# A three-helix minibinder against an archaeal glycosyl transferase domain protein

The binder covers a largely helical surface of a glycosyl transferase family 28 C-terminal domain-containing protein from Candidatus Diapherotrites. Hydrophobic patches there are bordered by charged side chains, with a loop running alongside. All structures and binding effects described here are computed predictions, and none comes from a laboratory test.

Target sequence: MLSKRSLWREYFLNKLIFVTLGTHPQNFDRLLKEVDLLVEKGKIKEKVFCQIGHSSYKPKSEFARFLTLDEFNKKLSEANIVITHAGEGNIGLCKNLGKKMIVIPRRKEFGEHTNDHQLELAEVVEQKKLGLVAWDVKELGKKLEELKYFTPKKVARGKINELLEKFYNEELK

Starting binder: NQEKRIERLKRRVRQLSFIIGIQMYDLGKPSAETGVMNKPLEKIVEFLNDPELFKKKSDRLEEFLDQADKISDE

Computed backbone of the complex, before any changes:
């Protein structure tokens, strides 16, 4: 019995969902509640760890408010799937490490950000196929199923910088 | 009208800044060593906030943004 349970734990310990909300001072309880609901419904069977920042809602899954860089990198390395806000840092790290991600933009109307600029970043994620976007948190379960068949695309390198430098030299110097 | 156009261009510049920012993670160098790349973006922001410069250069900025979009779609 113990060895069978140890074998099952070994299989499932390699399947971590890392939920990370960034360090913004505003709540993102909406996302945490949806994750808890999906776990409760059995729609998420993987182990979940949440970095929740300043959010008031305490998820039922294991969580911390903030992680050291080493702790964050460890969770990111262990994760098969990352669920995150539309923050440049988190998206950049996930892309660099080839992690499958679902992005949920913070919204001004819910008090989650001072503006709606994260919607604009989430548009880029979707258009450039860097990850999947759940525009409504209730779509998260569906996006998790879609992510199983999703291959993230790379952002073109060097050419955008060359164009920008050309424009700068021709028009702005 | 021109205010709507300015807001749309500001949005596109923010999206480009984001794309450039996530590129730097691939290079293993956060933006500390990208002063040249930051200067062009700073000048574009000055551009969008100056009505006389915007009037002179907005078409060229939009052409640039269109070209940048095409490249990053690959």
């Amino acid at each position: 019995m113990l060895s069978k349970r140890s074998l099952w734990r070994e299989y499932f310990l390699n399947k971590l969902i890392f939920v990370t909300l960034g360090t913004h001072p505003q709540n993102f309880d909406r996302l945490l509640k949806e994750v808890d609901l999906l776990v409760e419904k059995g729609k998420i069977k993987e182990k979940v760890f949440c970095q929740i920042g300043h959010s008031s809602y305490k998820p039922k899954s294991e969580f911390a408010r903030f992680l050291t860089l080493d702790e964050f990198n460890k969770k990111l390395s262990e994760a098969n799937i990352v669920i995150t806000h539309a923050g440049e840092g988190n998206i950049g790290l996930c892309k660099n490490l080839g992690k499958k991600m679902i992005v949920i933009p913070r919204r001004k109307e819910f008090g989650e950000h001072t503006n709606d600029h994260q919607l604009e970043l989430a548009e880029v994620v979707e258009q450039k196929k860097l990850g999947l976007v759940a525009w409504d948190v209730k779509e998260l379960g569906k996006k998790l199923e879609e992510l199983k068949y999703f291959t993230p695309k790379k952002v073109a390198r060097g050419k955008i910088n060359e164009l920008l430098e050309k424009f700068y030299n021709e028009e702005l110097k | 009208n021109q205010e709507k156009r300015i807001e749309r261009l500001k949005r596109r510049v923010r999206q480009l800044s984001f794309i450039i920012g996530i590129q730097m993670y691939d290079l293993g160098k956060p933006s500390a060593e990208t002063g040249v790349m930051n200067k062009p973006l700073e000048k574009i922001v000055e551009f969008l906030n100056d009505p006389e410069l915007f009037k002179k250069k907005s078409d060229r900025l939009e052409e640039f943004l269109d070209q940048a979009d095409k490249i990053s779609d690959e």

Residues numbered up to 74 belong to the binder, and all higher numbers to the target. Binder helix 1 lies against target E88–K95 and E120–V125, reaching the V155–K159 loop. Helices 2 and 3 cover the target's I160–L172 helix.

## Helix 1 and the L164 patch

The first variant is Q15->E + Q23->D + Y25->V. Q15 hydrogen-bonds to E123 and the E120 backbone, Q23 bonds to the A156 backbone, and Y25 rests on G89, G92 and L93. In this variant, the predicted bond with the target is weaker than in the starting design, which remains the running best. No reliable pose emerges. An acid beside E120 and E123 may be repelled, though any of the mutations could contribute.

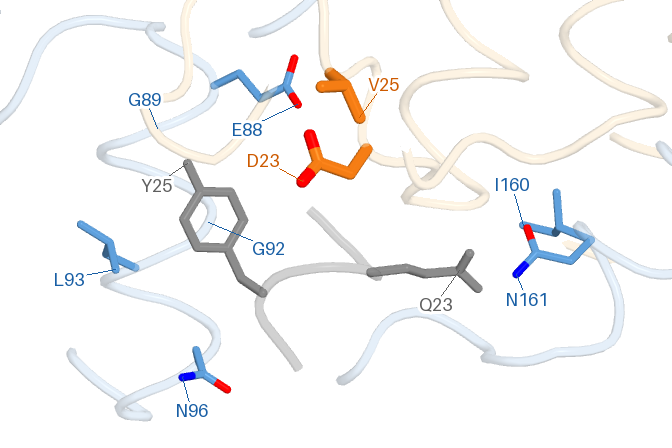
Y25->V and Q23->D laid onto the earlier pose near G89, G92, L93 and I160, with old side chains gray, new ones orange and target residues blue. Throughout, dashed lines are the polar contacts of just the one model drawn; the text goes by what most predictions agree on, which may be fewer bonds.

L41->M changes a helix 2 leucine that touches L164. From what the model says, it likely has little effect on binding, and it is not kept. Methionine also reaches L164, as might be expected of a flexible hydrophobic residue of similar size.

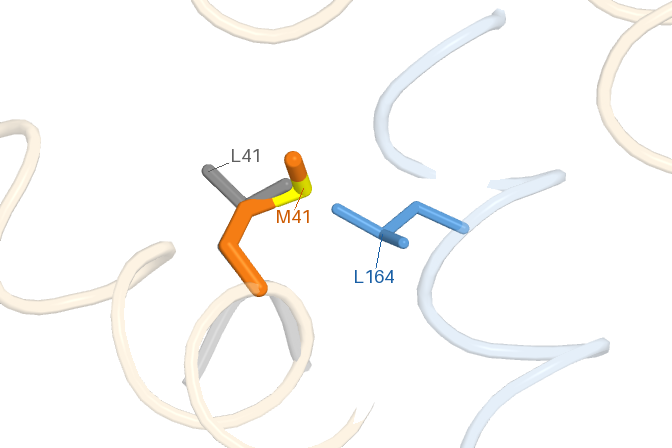
L41->M beside target L164.

Next is R14->D + V36->K + K39->M + F64->I. R14 pairs with E120 and touches H117, V36 and K39 graze E165 and Y168, and F64 covers L163, L164 and F167. With these mutations, predicted affinity falls sharply. The model cannot place the binder with confidence. Reversing the charge opposite E120 and shrinking a central aromatic residue are both plausible causes.

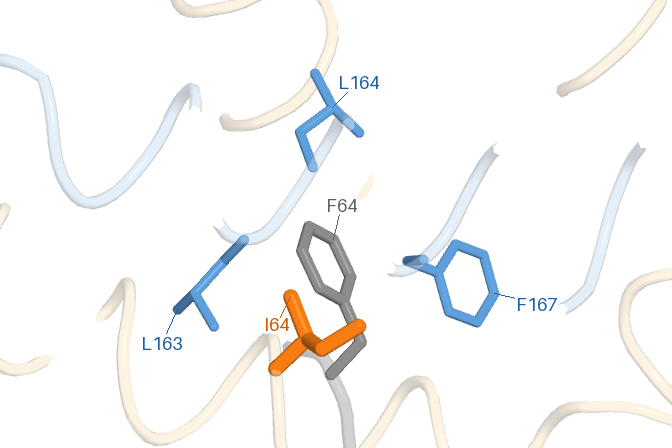
F64->I laid onto the earlier pose, facing L163, L164 and F167.

L41->Y returns to the leucine on L164. Status of L41->Y: predicted affinity diminished versus the running best. Tyrosine keeps that contact, but its neighbours shift: I44 gains L164 while F64 loses it. Since methionine is tolerated, the rigid ring may be too bulky here.

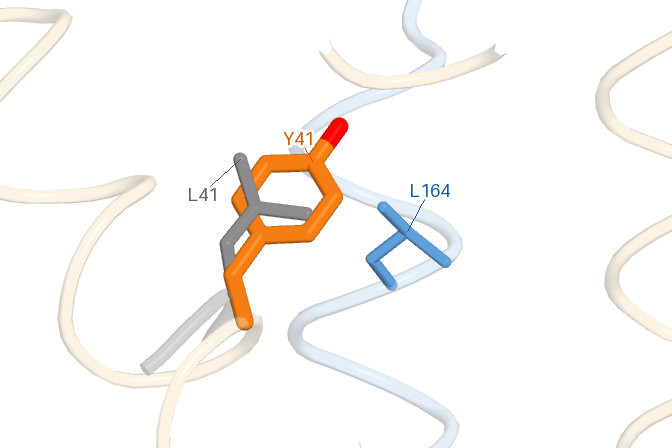
L41->Y beside target L164.

I22->F + Q23->L + P40->R replaces contacts with G92 and V155, the A156 backbone, and L164 and Y168, respectively. In this variant, the modelled bond with the target is far weaker than in the running best. The pose is uncertain. Leucine's side chain cannot hydrogen-bond to the loop, and arginine brings charge to a hydrophobic patch, but their effects cannot be separated.

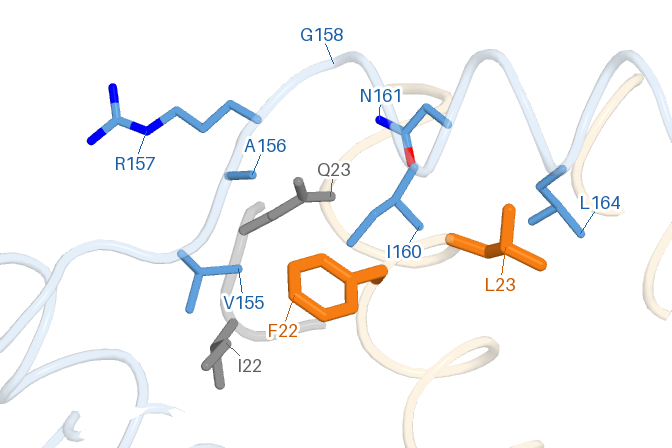
I22->F and Q23->L laid onto the earlier pose, near the V155–G158 stretch and I160.

In I20->Q + Y25->L + L61->H, the old residues touch I160, the G89–L93 surface and F167, respectively. From what the model says, the combination likely diminishes binding greatly. Again there is no trustworthy pose. Putting polar groups against both I160 and F167 probably weakens the hydrophobic interface.

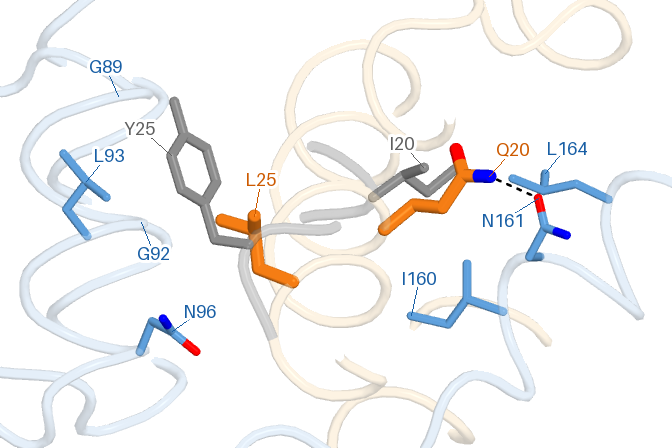
Y25->L and I20->Q with G89, G92, L93, I160 and N161.

## The V155–K159 loop and its surroundings

Q23->E alters the glutamine bonded to the A156 backbone. With this mutation, predicted affinity rises, and the variant becomes the running best. E23 lies against R157 and hydrogen-bonds to its backbone, while I71 gains I160. A carboxylate is a good acceptor for backbone NH groups, and the loop's positive charge may also favor it.

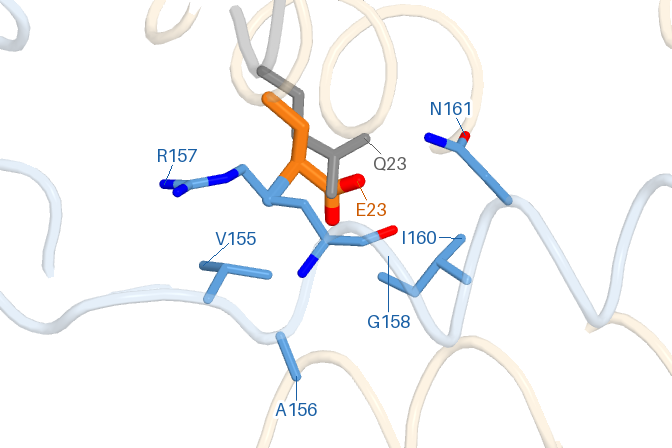
Q23->E beside the V155–G158 stretch, I160 and N161.

R11->W + L61->I + I71->V changes residues that touch E120, F167, and K159 and I160, respectively. Status of this variant: predicted affinity greatly diminished versus the running best. The replacements keep those partners, but Q15 loses its hydrogen bond to E123 and D73 its backbone bond to K153. Removing a positive charge from an acidic patch may matter, though the contacts hardly explain so large a drop.

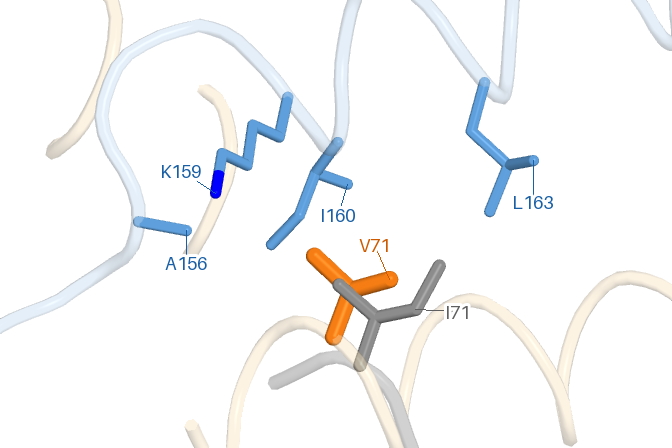
I71->V with A156, K159, I160 and L163.

I22->L swaps the isoleucine, which now rests on K95, for its isomer. In the I22->L variant, the predicted bond with the target is about as strong as in the running best, so I22 stays. Leucine touches K95 too, suggesting that either shape fits in this setting.

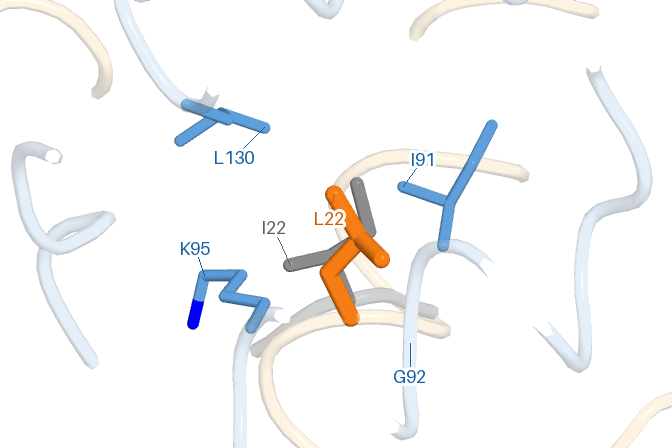
I22->L with I91, G92, K95 and L130.

E23->K reverses the charge of the residue bonded to the R157 backbone. From what the model says, this likely diminishes binding. K23 leaves the loop for E88, while I22 loses K95 and Y25 loses G92 and L93. Lysine's side chain cannot accept a backbone hydrogen bond, which may unsettle this end of helix 1.

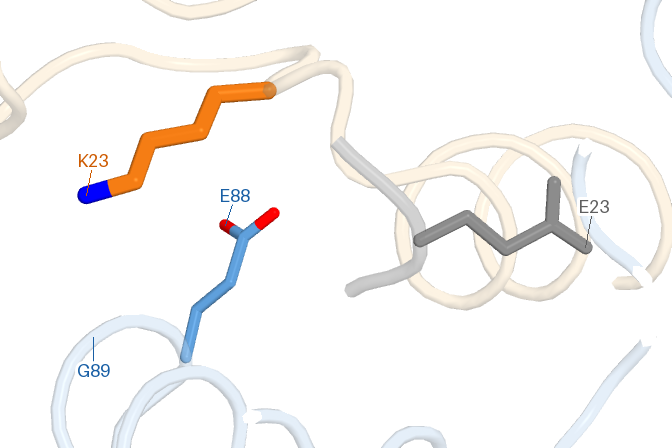
E23->K near E88 and G89, with the old binder laid onto the new pose.

## E88 and the N161–Y168 face

The next variant is G21->T + M37->E + N38->K + P40->I. G21 only brushes E88, M37 touches N161, N38 has no stable partner, and P40 sits on L164 and Y168. With these mutations, predicted affinity rises, and all are carried forward. T21 hydrogen-bonds to E88 and K38 forms a salt bridge with it. E37 touches N161 and L164, and I40 keeps the proline's partners. Engaging E88 may help, as may replacing glycine and proline within helices, but no single mutation can be credited.

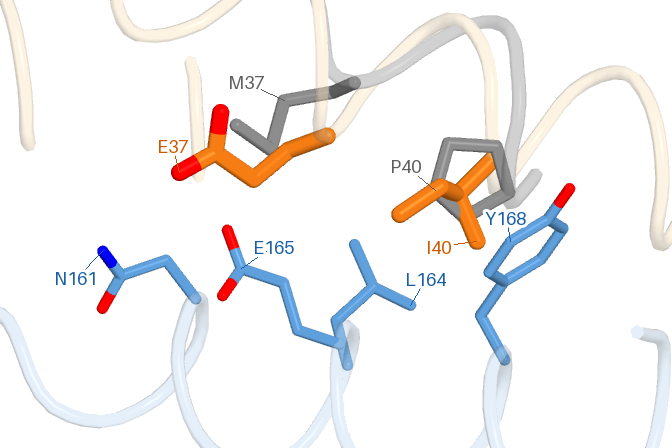
P40->I and M37->E against N161, L164, E165 and Y168.

L16->I + Y25->W + I44->R + I71->F follows. L16 grazes I160, Y25 touches G92, L93 and N96, I44 lies on F167 and L172, and I71 meets K159. Status of this variant: predicted affinity greatly diminished versus the running best. I16 and F71 gain hydrophobic partners and W25 keeps most of the tyrosine's, but R44 merely skims Y168, and I20 loses I160. The lost packing at position 44 is a plausible cause, though not an isolated one.

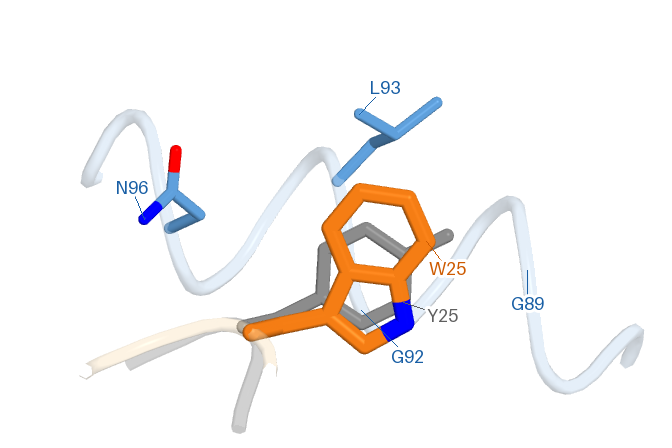
Y25->W with G89, G92, L93 and N96.

I40->S changes only the isoleucine on L164 and Y168. In the I40->S variant, the predicted bond with the target is weaker than in the running best. Serine retains L164 but loses Y168. A small polar side chain probably covers too little of this hydrophobic patch.

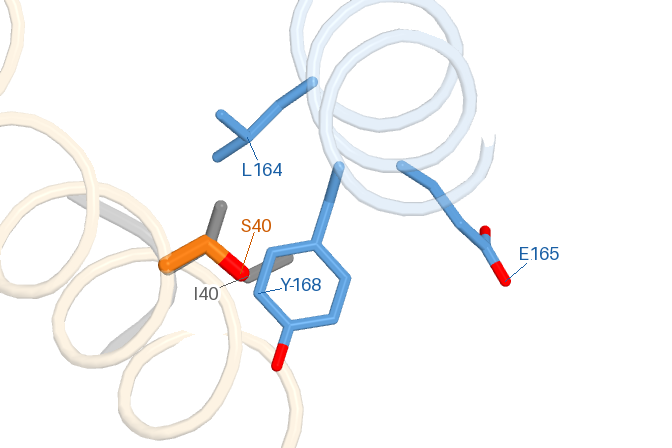
I40->S facing L164, E165 and Y168.

In Q15->M + E23->K + E37->D + I40->A, Q15 starts out bonded to E123 and the E120 backbone, and E23 to the backbone of R157 and G158. E37 touches N161 and L164, and I40 touches L164 and Y168. From what the model says, the combination likely diminishes binding greatly. M15 loses the glutamine's hydrogen bonds, and K23 bonds to the loop only through its own backbone. D37 pairs with R157 and A40 keeps its partners, but the lost side-chain hydrogen bonds may outweigh this.

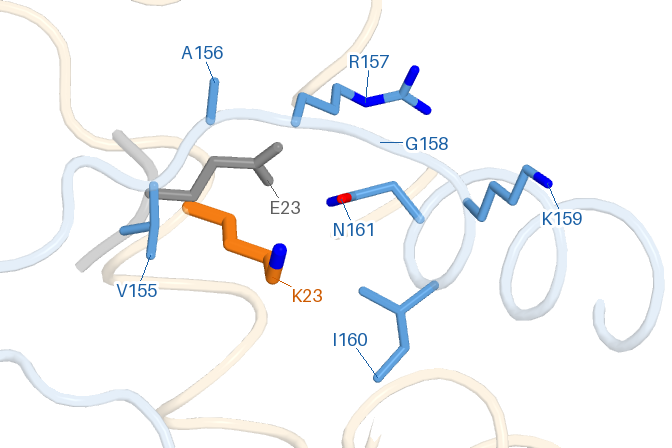
E23->K alongside the V155–K159 loop, I160 and N161.

## The charged rim and the middle of helix 1

R11->K + F47->M + D69->N involves the rim: R11 touches E120 and pairs with E123, F47 rests on L172, and D69 is only loosely near K128. With these mutations, predicted affinity rises, giving a new running best. K11 and M47 preserve the old contacts and N69 hydrogen-bonds to K128, although the K38–E88 salt bridge drops out. The new bonding to K128 may contribute, but it is not tested alone.

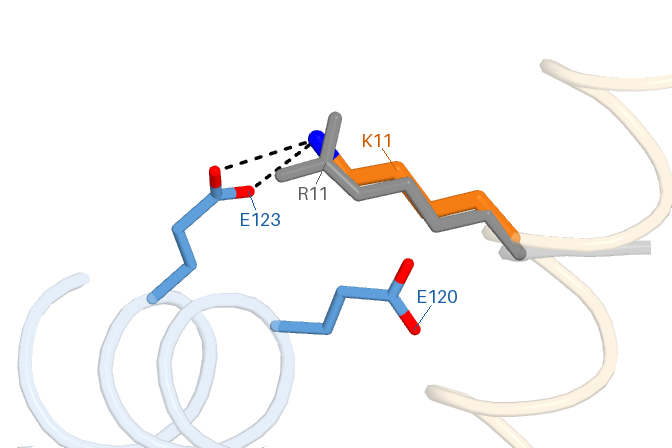
R11->K opposite E120 and E123.

In I20->L + Y25->R + T34->I, I20 touches I160, Y25 touches G92, L93 and N96, and T34 has no consistent contact. Status of this variant: predicted affinity improved over the running best, which it replaces. L20 spans I160 and N161, and L16 settles onto I160. R25 only grazes E88 and G89, and I34 stays clear of the target. Better packing around I160 could be the reason, and the tyrosine's contacts appear dispensable in this setting.

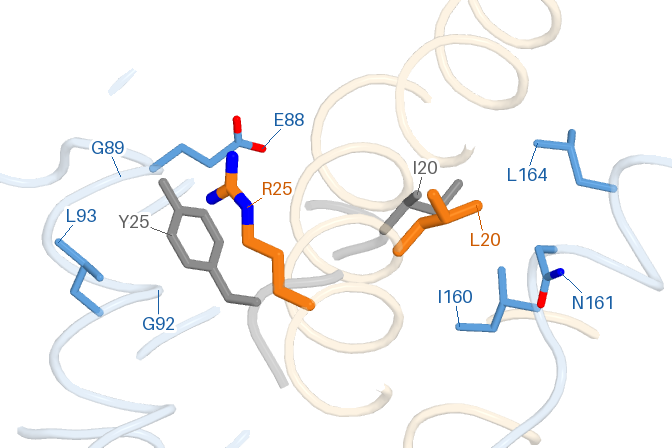
Y25->R and I20->L with E88, G89, G92, L93, I160 and N161.

I22->L + Q67->E + K70->R changes lightly engaged residues: I22 now just brushes K95 and L130, Q67 grazes L163, and K70 has no regular partner. In this variant, the predicted bond with the target is weaker than in the running best. L22 reaches V155, E67 lies on L163 and R70 remains free, while F18 loses V125. Because I22->L was neutral earlier, the charge beside hydrophobic L163 is a possible cause.

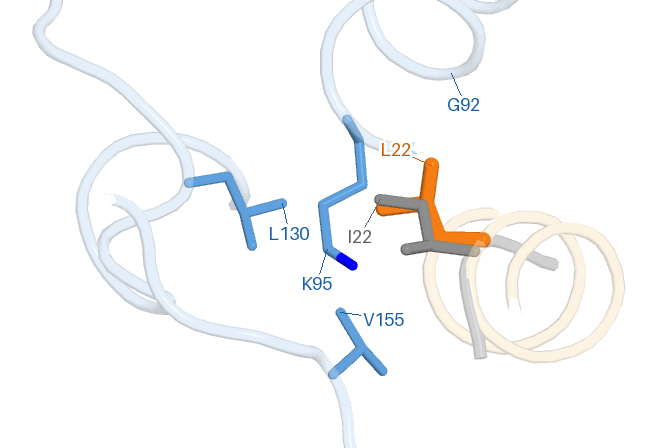
I22->L among G92, K95, L130 and V155.

I22->L + Q67->E + E74->Q combines the same first two mutations with a change to terminal E74, which skims A156. From what the model says, this likely diminishes binding. L22 and E67 again meet V155 and L163, and Q74 lies loosely along K153–A156. F18 again loses V125, and E23 trades its backbone bond with I160 for one with K159. The repeated result points to the shared pair without distinguishing between them.

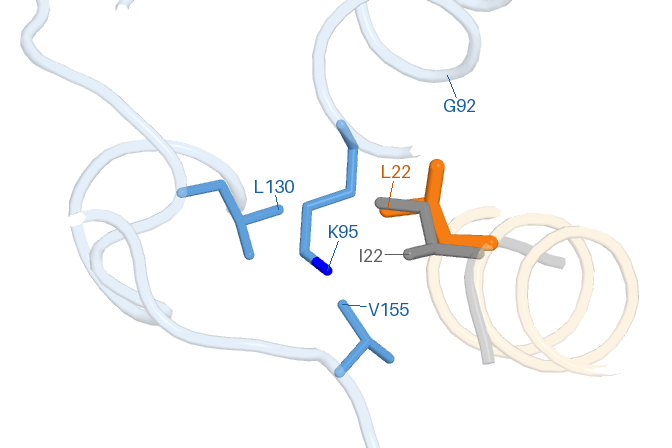
I22->L with G92, K95, L130 and V155, in the variant carrying E74->Q.

## What this target wants

The overall best design carries R11->K + I20->L + G21->T + Q23->E + Y25->R + T34->I + M37->E + N38->K + P40->I + F47->M + D69->N. Its interface is modelled with confidence, and it is predicted to bind far better than the starting design.

Final binder: NQEKRIERLKKRVRQLSFILTIEMRDLGKPSAEIGVEKKILEKIVEMLNDPELFKKKSDRLEEFLDQANKISDE

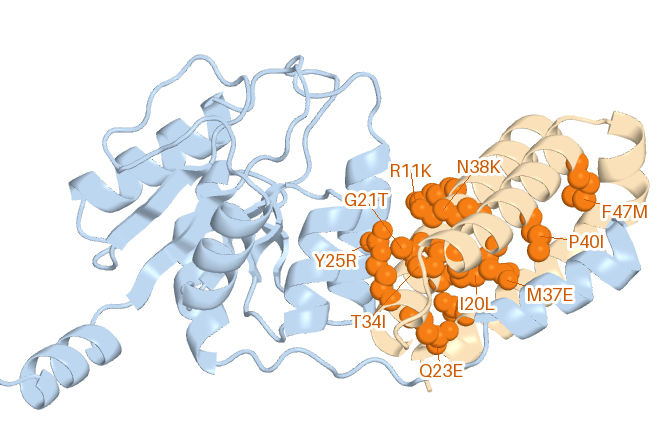
The whole final complex, with the target pale blue, the binder pale orange and side chains that differ from the start as orange spheres.

The predictions favor hydrophobic cover of the target's I160–L172 helix: binder L16 and L20 on I160, I40 and L41 on L164, and I44, L61 and F64 on F167. Position 40 does better with isoleucine than serine, and position 41 takes leucine or methionine. F18, never varied, sits against I91, L121, V124 and V125.

Around this core, they favor glutamate at 23 to accept hydrogen bonds from the loop backbone. The best design also meets E120 and E123 with positive residues at 11 and 14 and glutamine at 15, E88 with T21 and K38, K128 with N69, S72 and D73, and E170 and E171 with basic residues on helix 3.

The single mutations argue most directly against lysine at 23, serine at 40 and tyrosine at 41. Less certainly, since these changes came in groups, the predictions disfavor acids opposite E120 and E123, and polar or charged side chains against I160, L163 and F167.